# Designing a minibinder against a bacterial carbonic anhydrase

The target, a bacterial carbonic anhydrase: MRSRDWLAKVSATAGAQYPFAAILACMDSRTPIEIIFDQGIGDVFGIRIAGNIVNEDVLGSMEYATKVVGTKLLVVLGHTSCGAVKGSIDDAKLGNLTGLLEKIRPAVSASGPGSSKDDAYVTKVAQANVSQAMKEIREKSPTIKAQLDAGTVGLVGAIYDVSTGKVTFLPD

The starting binder, 82 residues long: DRERRERLLRFMRSMADGALELAREMRGRGSRRERRRLRRNFRIVFLVFLAALARYFPDDEDYEELREYFERLRREVERLLR

Structure prediction before any mutation:
């Protein structure tokens, strides 16, 4: 088809989704998955939550993507200047946000002392938070872990630099 | 549609370049187990890219050139992570 017909694509995908990746990213307006990854109908699963943290429903969404739909790539995408990371560094308290930020606290502890006003320190914590999320995915989902160990699904972590637009992979 | 394909290509190239950068940094570092796990994960990343190429670039001429490009990068990443 020489031009894409969105109505035809909607009809072709109405019974199933065929995304090549599921991407966990922050809800920050500067990390638009659609712009970074060129999302269209059926291209990727987007999972967005403040601080790109892992909880039971994030895991369920990833399990649905990999086991039910057959998506073969999971990406945890953190970003620089993350408000949730800064909030966790500051130990901010606000209703249900308190519990969300607590999920980032181990990454803050692992990064040593520092300030939310220090961009390099915020980035260091954001990197640790991505690594922590990847570890949690393996530890808290036997379903995903089995697929990772079998080599049928891949899991990668990355940081998006909001100032340059560069994506950098993280080890492990 | 043409813009979408170009954005997808830029994304895949950026991810492939990032994988190569990490492989260069990790060369001879980390445990043997860690390097093996990274090799496996990046192999899957490149296989996913090839599937995306087949889906979004159905014209054979562009597909073969892009496939060979990403296959060369995959092999280099795997070599550096040995």
């Amino acid at each position: 088809m020489r031009s894409r017909d969105w109505l035809a694509k909607v009809s072709a995908t109405a019974g199933a989704q065929y995304p090549f990746a599921a991407i966990l990213a922050c809800m920050d307006s500067r990390t638009p998955i659609e712009i970074i990854f060129d999302q269209g109908i059926g291209d990727v699963f987007g999972i967005r939550i403040a601080g790109n943290i892992v909880n039971e429903d994030v895991l369920g969404s990833m399990e649905y993507a990999t086991k039910v739909v057959g998506t073969k790539l999971l990406v945890v995408l953190g970003h620089t200047s993350c408000g949730a990371v800064k909030g966790s560094i500051d130990d901010a308290k606000l209703g249900n946000l308190t519990g969300l930020l607590e999920k980032i606290r181990p990454a803050v502890s692992a990064s040593g002392p520092g300030s939310s006003k220090d961009d390099a320190y915020v980035t260091k914590v954001a990197q640790a938070n991505v690594s922590q999320a990847m570890k949690e995915i393996r530890e808290k989902s036997p379903t995903i872990k089995a697929q990772l160990d079998a080599g049928t699904v891949g899991l990668v972590g990355a940081i998006y630099d909001v100032s340059t637009g560069k994506v950098t992979f993280l080890p492990d | 549609d043409r813009e979408r394909r170009e954005r997808l290509l830029r994304f895949m190239r950026s991810m492939a370049d990032g994988a190569l950068e990490l492989a260069r940094e990790m060369r001879g570092r980390g445990s043997r187990r860690e390097r093996r796990r990274l090799r496996r994960n990046f192999r899957i990343v490149f296989l996913v890219f090839l599937a995306a190429l087949a889906r979004y670039f159905p014209d054979d001429e562009d597909y073969e050139e892009l496939r060979e490009y990403f296959e060369r990068l995959r092999r280099e990443v795997e070599r550096l992570l040995r």

The binder lays its first two helices across a largely hydrophobic site that includes the target's Phe20, Leu73, Val167, Phe169 and Pro171, along with its charged Asp43, Arg138, Lys166 and Asp172. All structures and outcomes here are computed, with no experiment behind them. Changes are always in the binder, and each round builds on the running best.

## Round 1

Following Phe11 to Tyr and Leu22 to Ala, the target is predicted to be bound worse than by the starting design, which stays. The variant cannot be placed reliably. Alanine probably gives up Leu22's contact with target Phe169 and Pro171, while tyrosine adds a hydroxyl near the target's nonpolar Ile36.

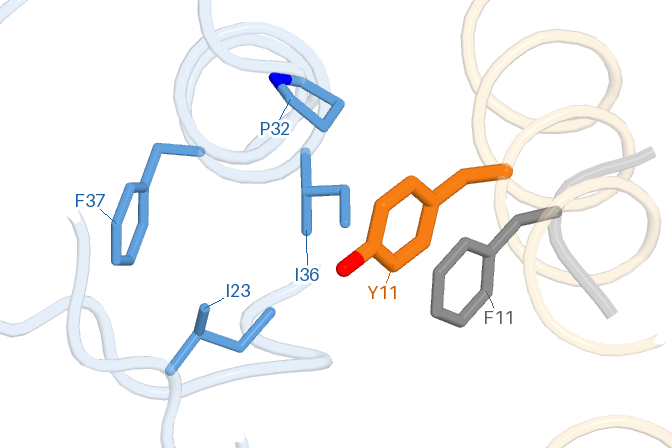
Phe11 to Tyr beside target Ile23, Pro32, Ile36 and Phe37, with the old side chain gray, the new one orange and target residues blue. Throughout, dashed lines are the polar contacts of just the one model drawn; some don't hold up in repeat predictions, and the text doesn't count them.

## Round 2

Changing Asp1 to Leu, Met15 to Phe, Ala19 to Pro and Phe42 to Tyr yields a binder expected to grip less firmly than the running best, so it is dropped. No dependable complex emerges. Met15, Ala19 and Phe42 all meet target Phe169, so larger side chains may crowd it, and proline may distort the first helix.

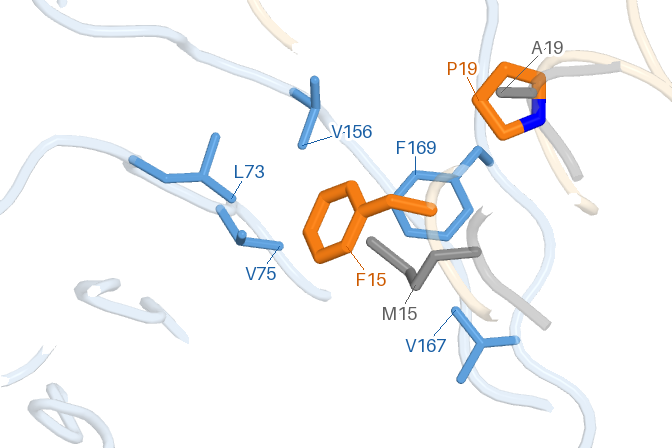
Met15 to Phe and Ala19 to Pro, near target Val156, Val167 and Phe169.

## Round 3

Per the model, combining Leu22 to Ile, Met26 to Leu, Leu38 to Tyr and Asn41 to Lys probably impairs recognition, and the running best stands. The variant's placement is uncertain. Lysine may be too long to reproduce Asn41's hydrogen bond to the backbone of target Leu155, though the other changes could contribute.

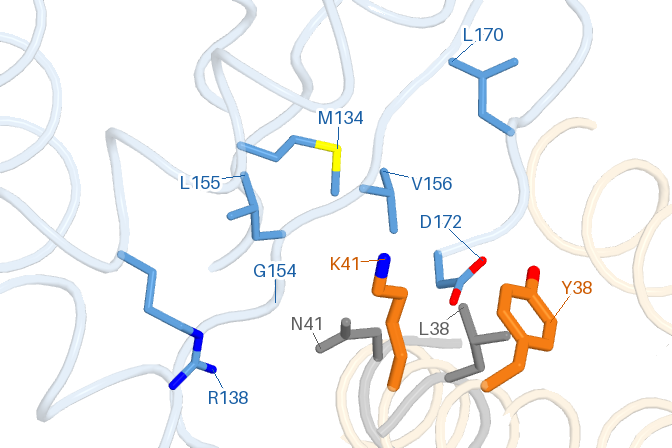
Asn41 to Lys and Leu38 to Tyr, near target Arg138, Leu155 and Val156.

## Round 4

Following Arg7 to Ala and Glu34 to Lys, the target is predicted to be bound far better, making this the running best. Neither old residue has a stable partner. Now Ala7 rests against target Ile35 and Lys34 grazes target Pro171. The binder shifts, bringing Phe11 to target Ile23 and Met15 to target Val75. Losing the bulky arginine may let the first helix settle, but neither change is tested alone.

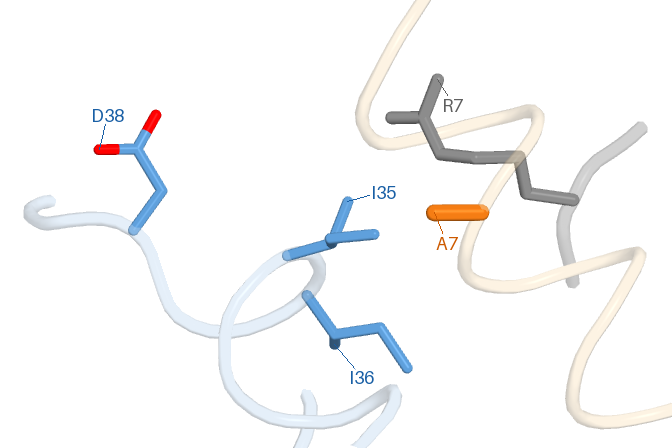
Arg7 to Ala, near target Ile35, Ile36 and Asp38.

## Round 5

Changing Phe11 to Asp, Arg40 to Ala, Ile44 to Val and Tyr56 to Phe yields a far weaker modelled grip, and none is kept. Phe11 nestles among target Ile23, Pro32, Ile36 and Leu77, a poor home for a charge, and in the shifted complex Asp11 only brushes target Ile35. Phe56 cannot make tyrosine's hydrogen bond to target Asp43, and Ala40 loses touch with target Gly151.

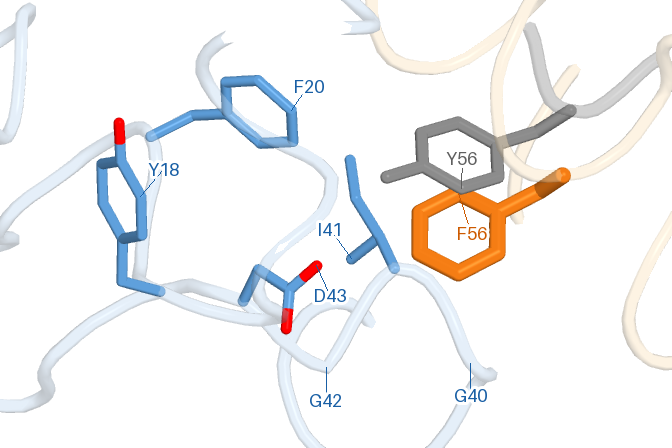
Tyr56 to Phe, near target Phe20, Gly40, Ile41 and Asp43.

## Round 6

Per the model, Leu38 to Trp with Asn41 to Ile greatly impairs recognition, so both are discarded. Both new side chains reach target Val156, but isoleucine cannot offer the hydrogen bond to target Leu155. The binder moves, and its Phe11 and Met15 leave target Ile23 and Val75 for other partners. The added hydrophobic bulk seems to displace the existing fit.

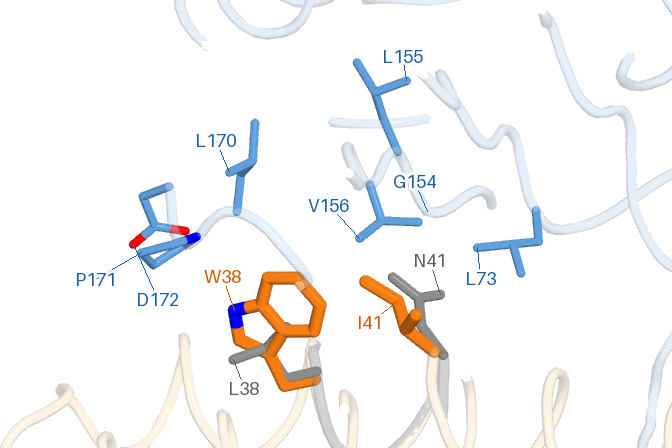
Asn41 to Ile and Leu38 to Trp near target Leu73, Leu155 and Val156, with the old binder laid onto the new pose.

## Round 7

Following Leu8 to Asn, Glu21 to Trp, Val48 to Leu and Tyr56 to Asn, predicted binding is far worse, and the running best holds. Glu21's salt bridge to target Lys166 disappears, as do the contacts of Leu8 with target Ile36 and Val48 with target Leu73. In the shifted complex, Asn56 bonds to the backbone of target Gly40, perhaps a poor exchange for tyrosine's hold on target Phe20 and Asp43.

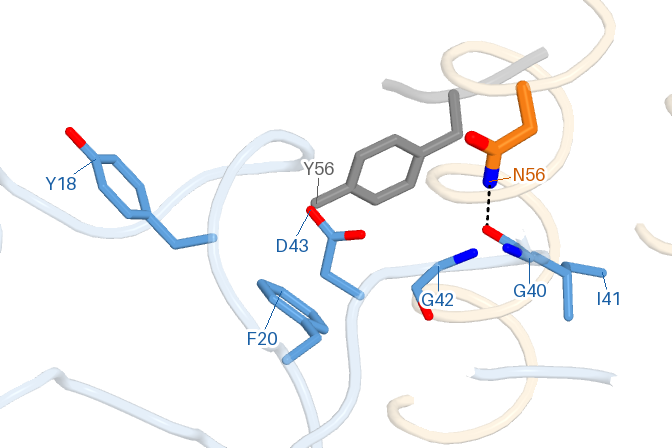
Tyr56 to Asn, near target Phe20, Gly40 and Asp43.

## Round 8

Changing Leu50 to Phe and Asp60 to Glu yields a binder predicted to grip more firmly, and it becomes the running best. Neither old residue engages the target consistently. Glu60, perhaps through its longer reach, forms a salt bridge with target Arg2 and a hydrogen bond with target Ser3, while Phe50 skims target Leu7. The binder also repositions, pairing its Arg55 with target Asp43, so the gain may be partly indirect.

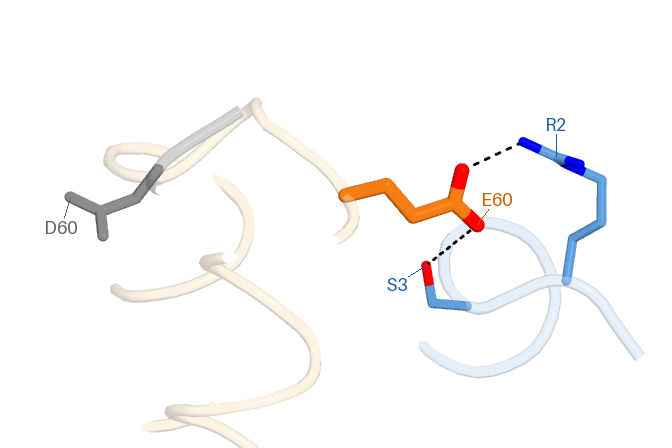
Asp60 to Glu near target Arg2 and Ser3, with the old binder laid onto the new pose.

## Round 9

Per the model, Phe42 to His with Arg55 to Asp severely impairs recognition, and the pair is rejected. With no trustworthy structure, the old contacts are the only guide. Histidine is a more polar partner for target Phe169, and aspartate would turn the attraction to target Asp43 into repulsion.

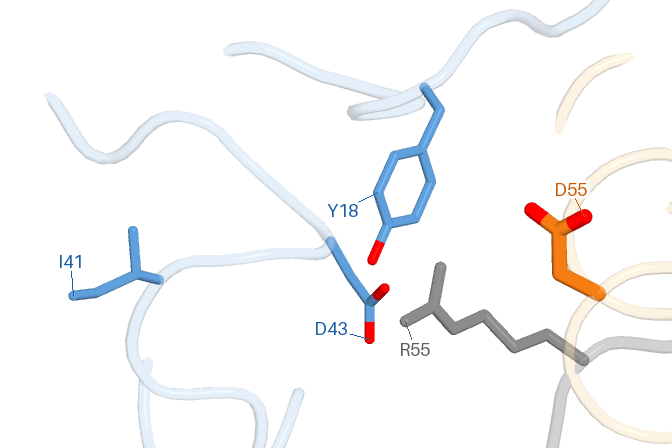
Arg55 to Asp, near target Tyr18, Ile41 and Asp43.

## Round 10

Following Gly18 to Met, Arg37 to His, Pro58 to His and Glu60 to Tyr, the target is expected to be bound far worse, so nothing carries forward. The variant finds no clear position. It gives up the salt bridges from Arg37 to target Asp172 and from Glu60 to target Arg2, and methionine may not fit where Gly18 lies near target Val167 and Phe169.

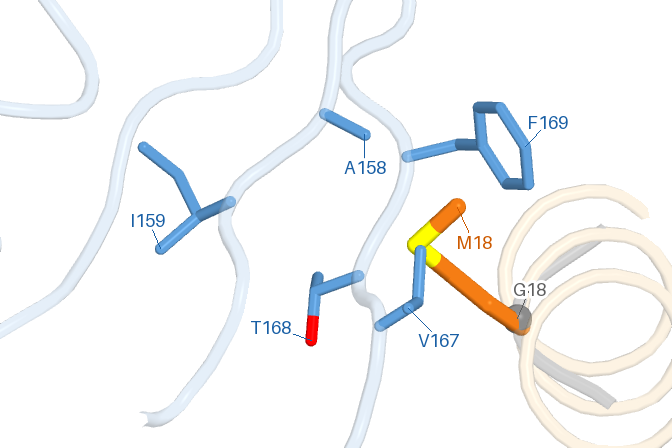
Gly18 to Met near target Val167, Thr168 and Phe169, with the variant laid onto the earlier design's pose.

## Round 11

Changing Ser14 to Ala, Asn41 to Ser, Ala52 to Leu and Ala54 to Asp yields a firmer predicted grip and a new running best. Ala14 loses a hydrogen bond to target Gly165 but stays against target Val167, and Ser41 preserves the bond to target Leu155. Leu52 and Asp54 have no lasting partners. A shift brings Phe11 onto target Leu77 and Met26 onto target Pro171, which may outweigh Arg37's approach to the like charge of target Arg138.

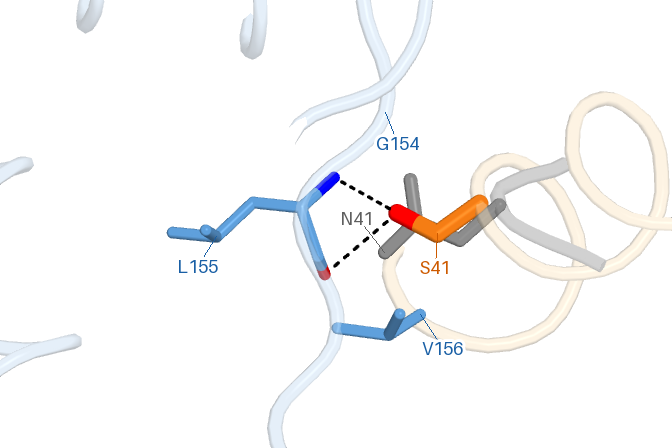
Asn41 to Ser, near target Gly154, Leu155 and Val156.

## Round 12

Per the model, Ala51 to Leu with Arg67 to Val probably leaves recognition about the same, and the running best remains. Leu51 keeps alanine's contact with target Phe20 and adds target Ser11, while Val67, on the third helix, reaches target Ser3. These extra contacts bring no evident benefit.

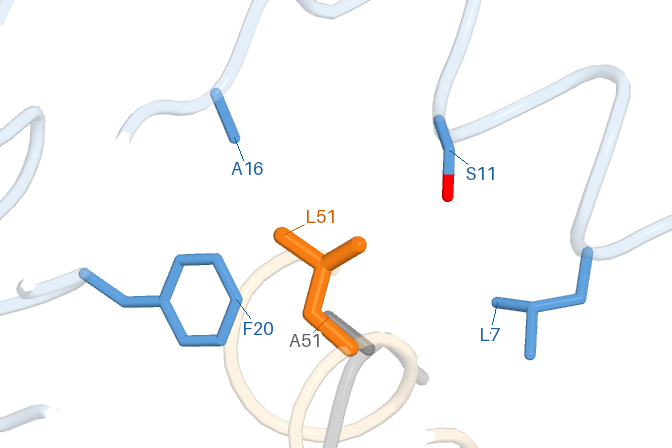
Ala51 to Leu, near target Leu7, Ser11, Ala16 and Phe20.

## Round 13

Following Arg4 to Tyr, Gly18 to Ala, Phe42 to Leu and Tyr56 to Phe, computed binding is far worse, and the set is dropped. Tyr4 still touches target Gln39 but lacks arginine's hydrogen bonds to it. Leu42 keeps target Phe169 but loses target Val156. Ala18 presses against target Val167 through Phe169 and may lift the first helix, since Phe11 and Met26 part from target Leu77 and Pro171.

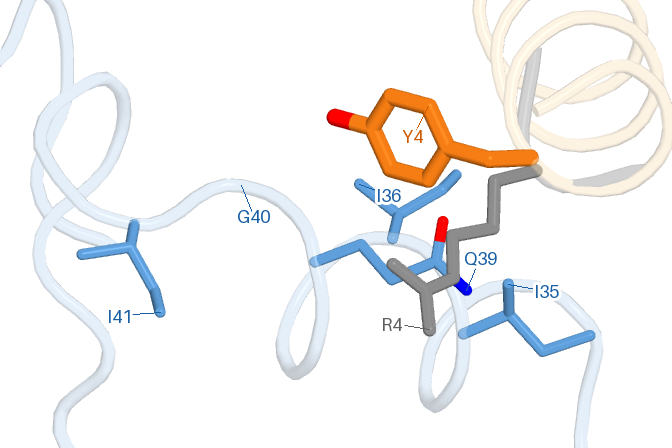
Arg4 to Tyr, near target Ile35, Ile36, Gln39 and Ile41.

## Round 14

Changing Ala14 to Ile and Arg55 to Lys yields a binder modelled to grip far less firmly, so neither is retained. Lys55 maintains the salt bridge to target Asp43 and also meets target Tyr18. Ile14 still touches target Val167, but Phe11 and Met15 lose that residue, suggesting that the branched side chain wedges the helix away.

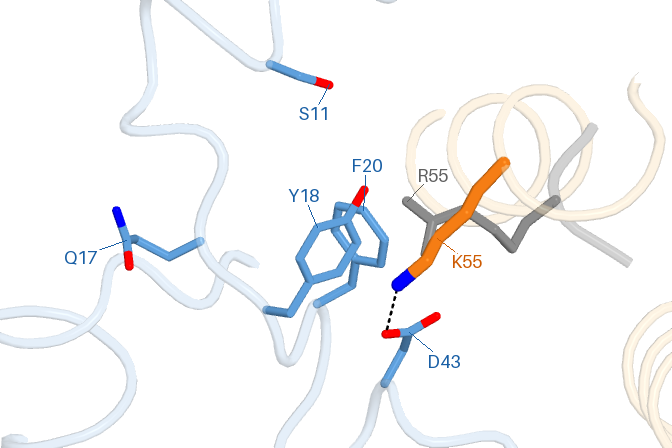
Arg55 to Lys, near target Tyr18, Phe20 and Asp43.

## Round 15

Per the model, Arg5 to Val with Ala51 to Leu probably leaves recognition intact, without displacing the running best. Arg5 has no regular partner, and Val5 only grazes target Gln39. Leu51 lies against target Phe20 as alanine does, so this position appears to accept either size.

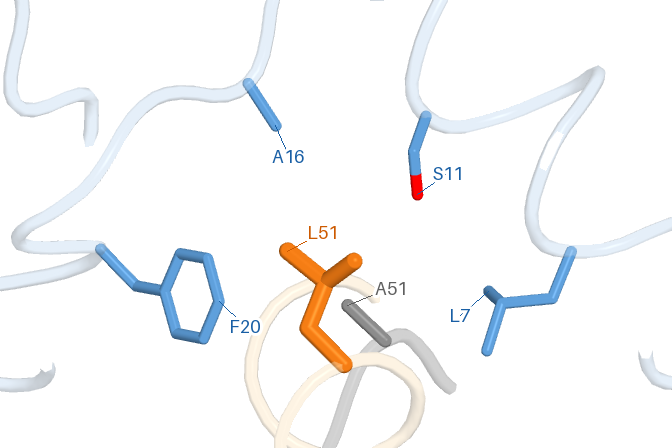
Ala51 to Leu, with target Leu7, Ser11, Ala16 and Phe20.

## Round 16

Following Lys34 to Glu, Ser41 to Ala, Phe50 to Leu and Ala51 to Leu, the target is predicted to be bound about as well as by the running best, which stays. Position 50 is idle either way, and Leu51 still meets target Phe20. Lys34's salt bridge to target Asp172 and Ser41's hydrogen bond to target Leu155 both vanish, so neither seems essential here.

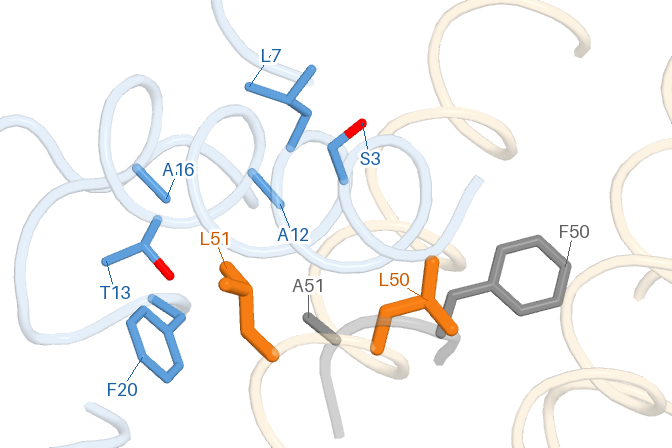
Ala51 to Leu and Phe50 to Leu, near target Leu7, Ala16 and Phe20.

## Round 17

Changing Ser41 to Ala and Leu47 to Glu yields a binder expected to grip about as firmly, leaving the running best in place. Neither residue at position 47 holds the target, and Ala41 only brushes target Leu155 and Val156. The hydrogen bond again looks dispensable, so the setbacks with Lys41 and Ile41 may reflect their shape or their companion changes.

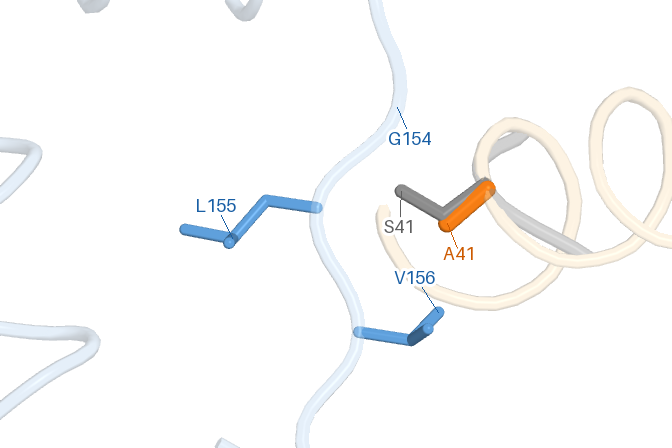
Ser41 to Ala, near target Gly154, Leu155 and Val156.

## Round 18

Per the model, Ala7 to Glu with Ala14 to Phe sharply impairs recognition, and both are discarded. No reliable arrangement is found. Glutamate would put a charge beside the target's nonpolar Ile35, and phenylalanine probably overfills the space against target Val167, consistent with the Ile14 variant.

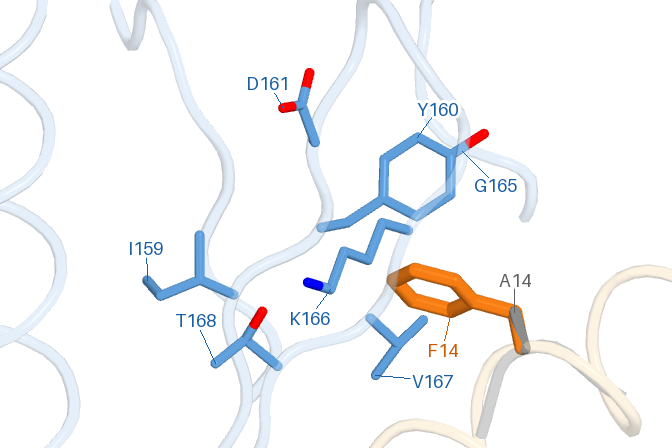
Ala14 to Phe near target Tyr160, Gly165 and Val167, with the variant laid onto the earlier design's pose.

## The best design

The design from round 11 is the best overall: DRERREALLRFMRAMADGALELAREMRGRGSRRKRRRLRRSFRIVFLVFFALLDRYFPDEEDYEELREYFERLRREVERLLR

It carries Arg7 to Ala, Ser14 to Ala, Glu34 to Lys, Asn41 to Ser, Leu50 to Phe, Ala52 to Leu, Ala54 to Asp and Asp60 to Glu. It is predicted to bind far better than the start, with a confidently modelled interface.

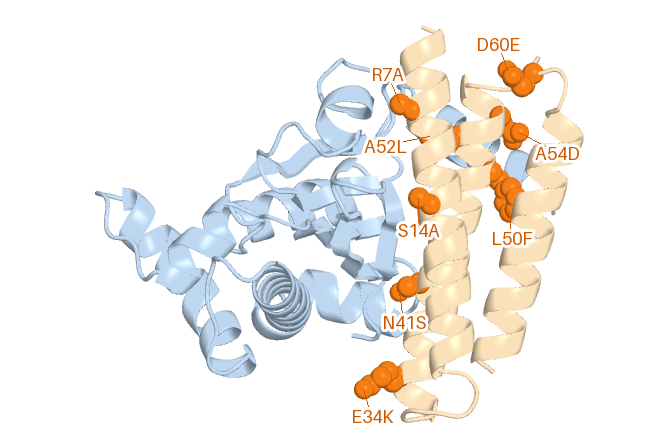
The final complex, with the target pale blue, the binder pale orange and side chains that differ from the start as orange spheres.

## What this target wants from a binder

The predictions favor a hydrophobic face spread over two helices. On the first, binder Phe11 sits among target Pro32, Ile36, Leu77 and Val167, while binder Met15, Ala19, Leu22 and Met26 cover the target from Val167 to Pro171. On the second, binder Phe42, Ile44, Val45 and Val48 span target Phe169, Val156, Leu73 and Phe20.

They also favor small side chains at binder positions 7, 14, 18 and 41, with serine or alanine serving at 41. The favored polar pairings are binder Arg4 with target Gln39, binder Glu21 with target Lys166, and binder Arg55 with target Asp43. Binder positions 5, 47, 51 and 67 look tolerant, as do 34 and 50 in the final design.

Because changes come in groups, the warnings are inferences. In the binder, the predictions argue against bulk at 14 and 18, charge at 7 and 11, proline at 19, an acid at 55, and replacing Phe42 or Tyr56. They favor keeping the hydrophobic face closely seated over adding contacts at its edge.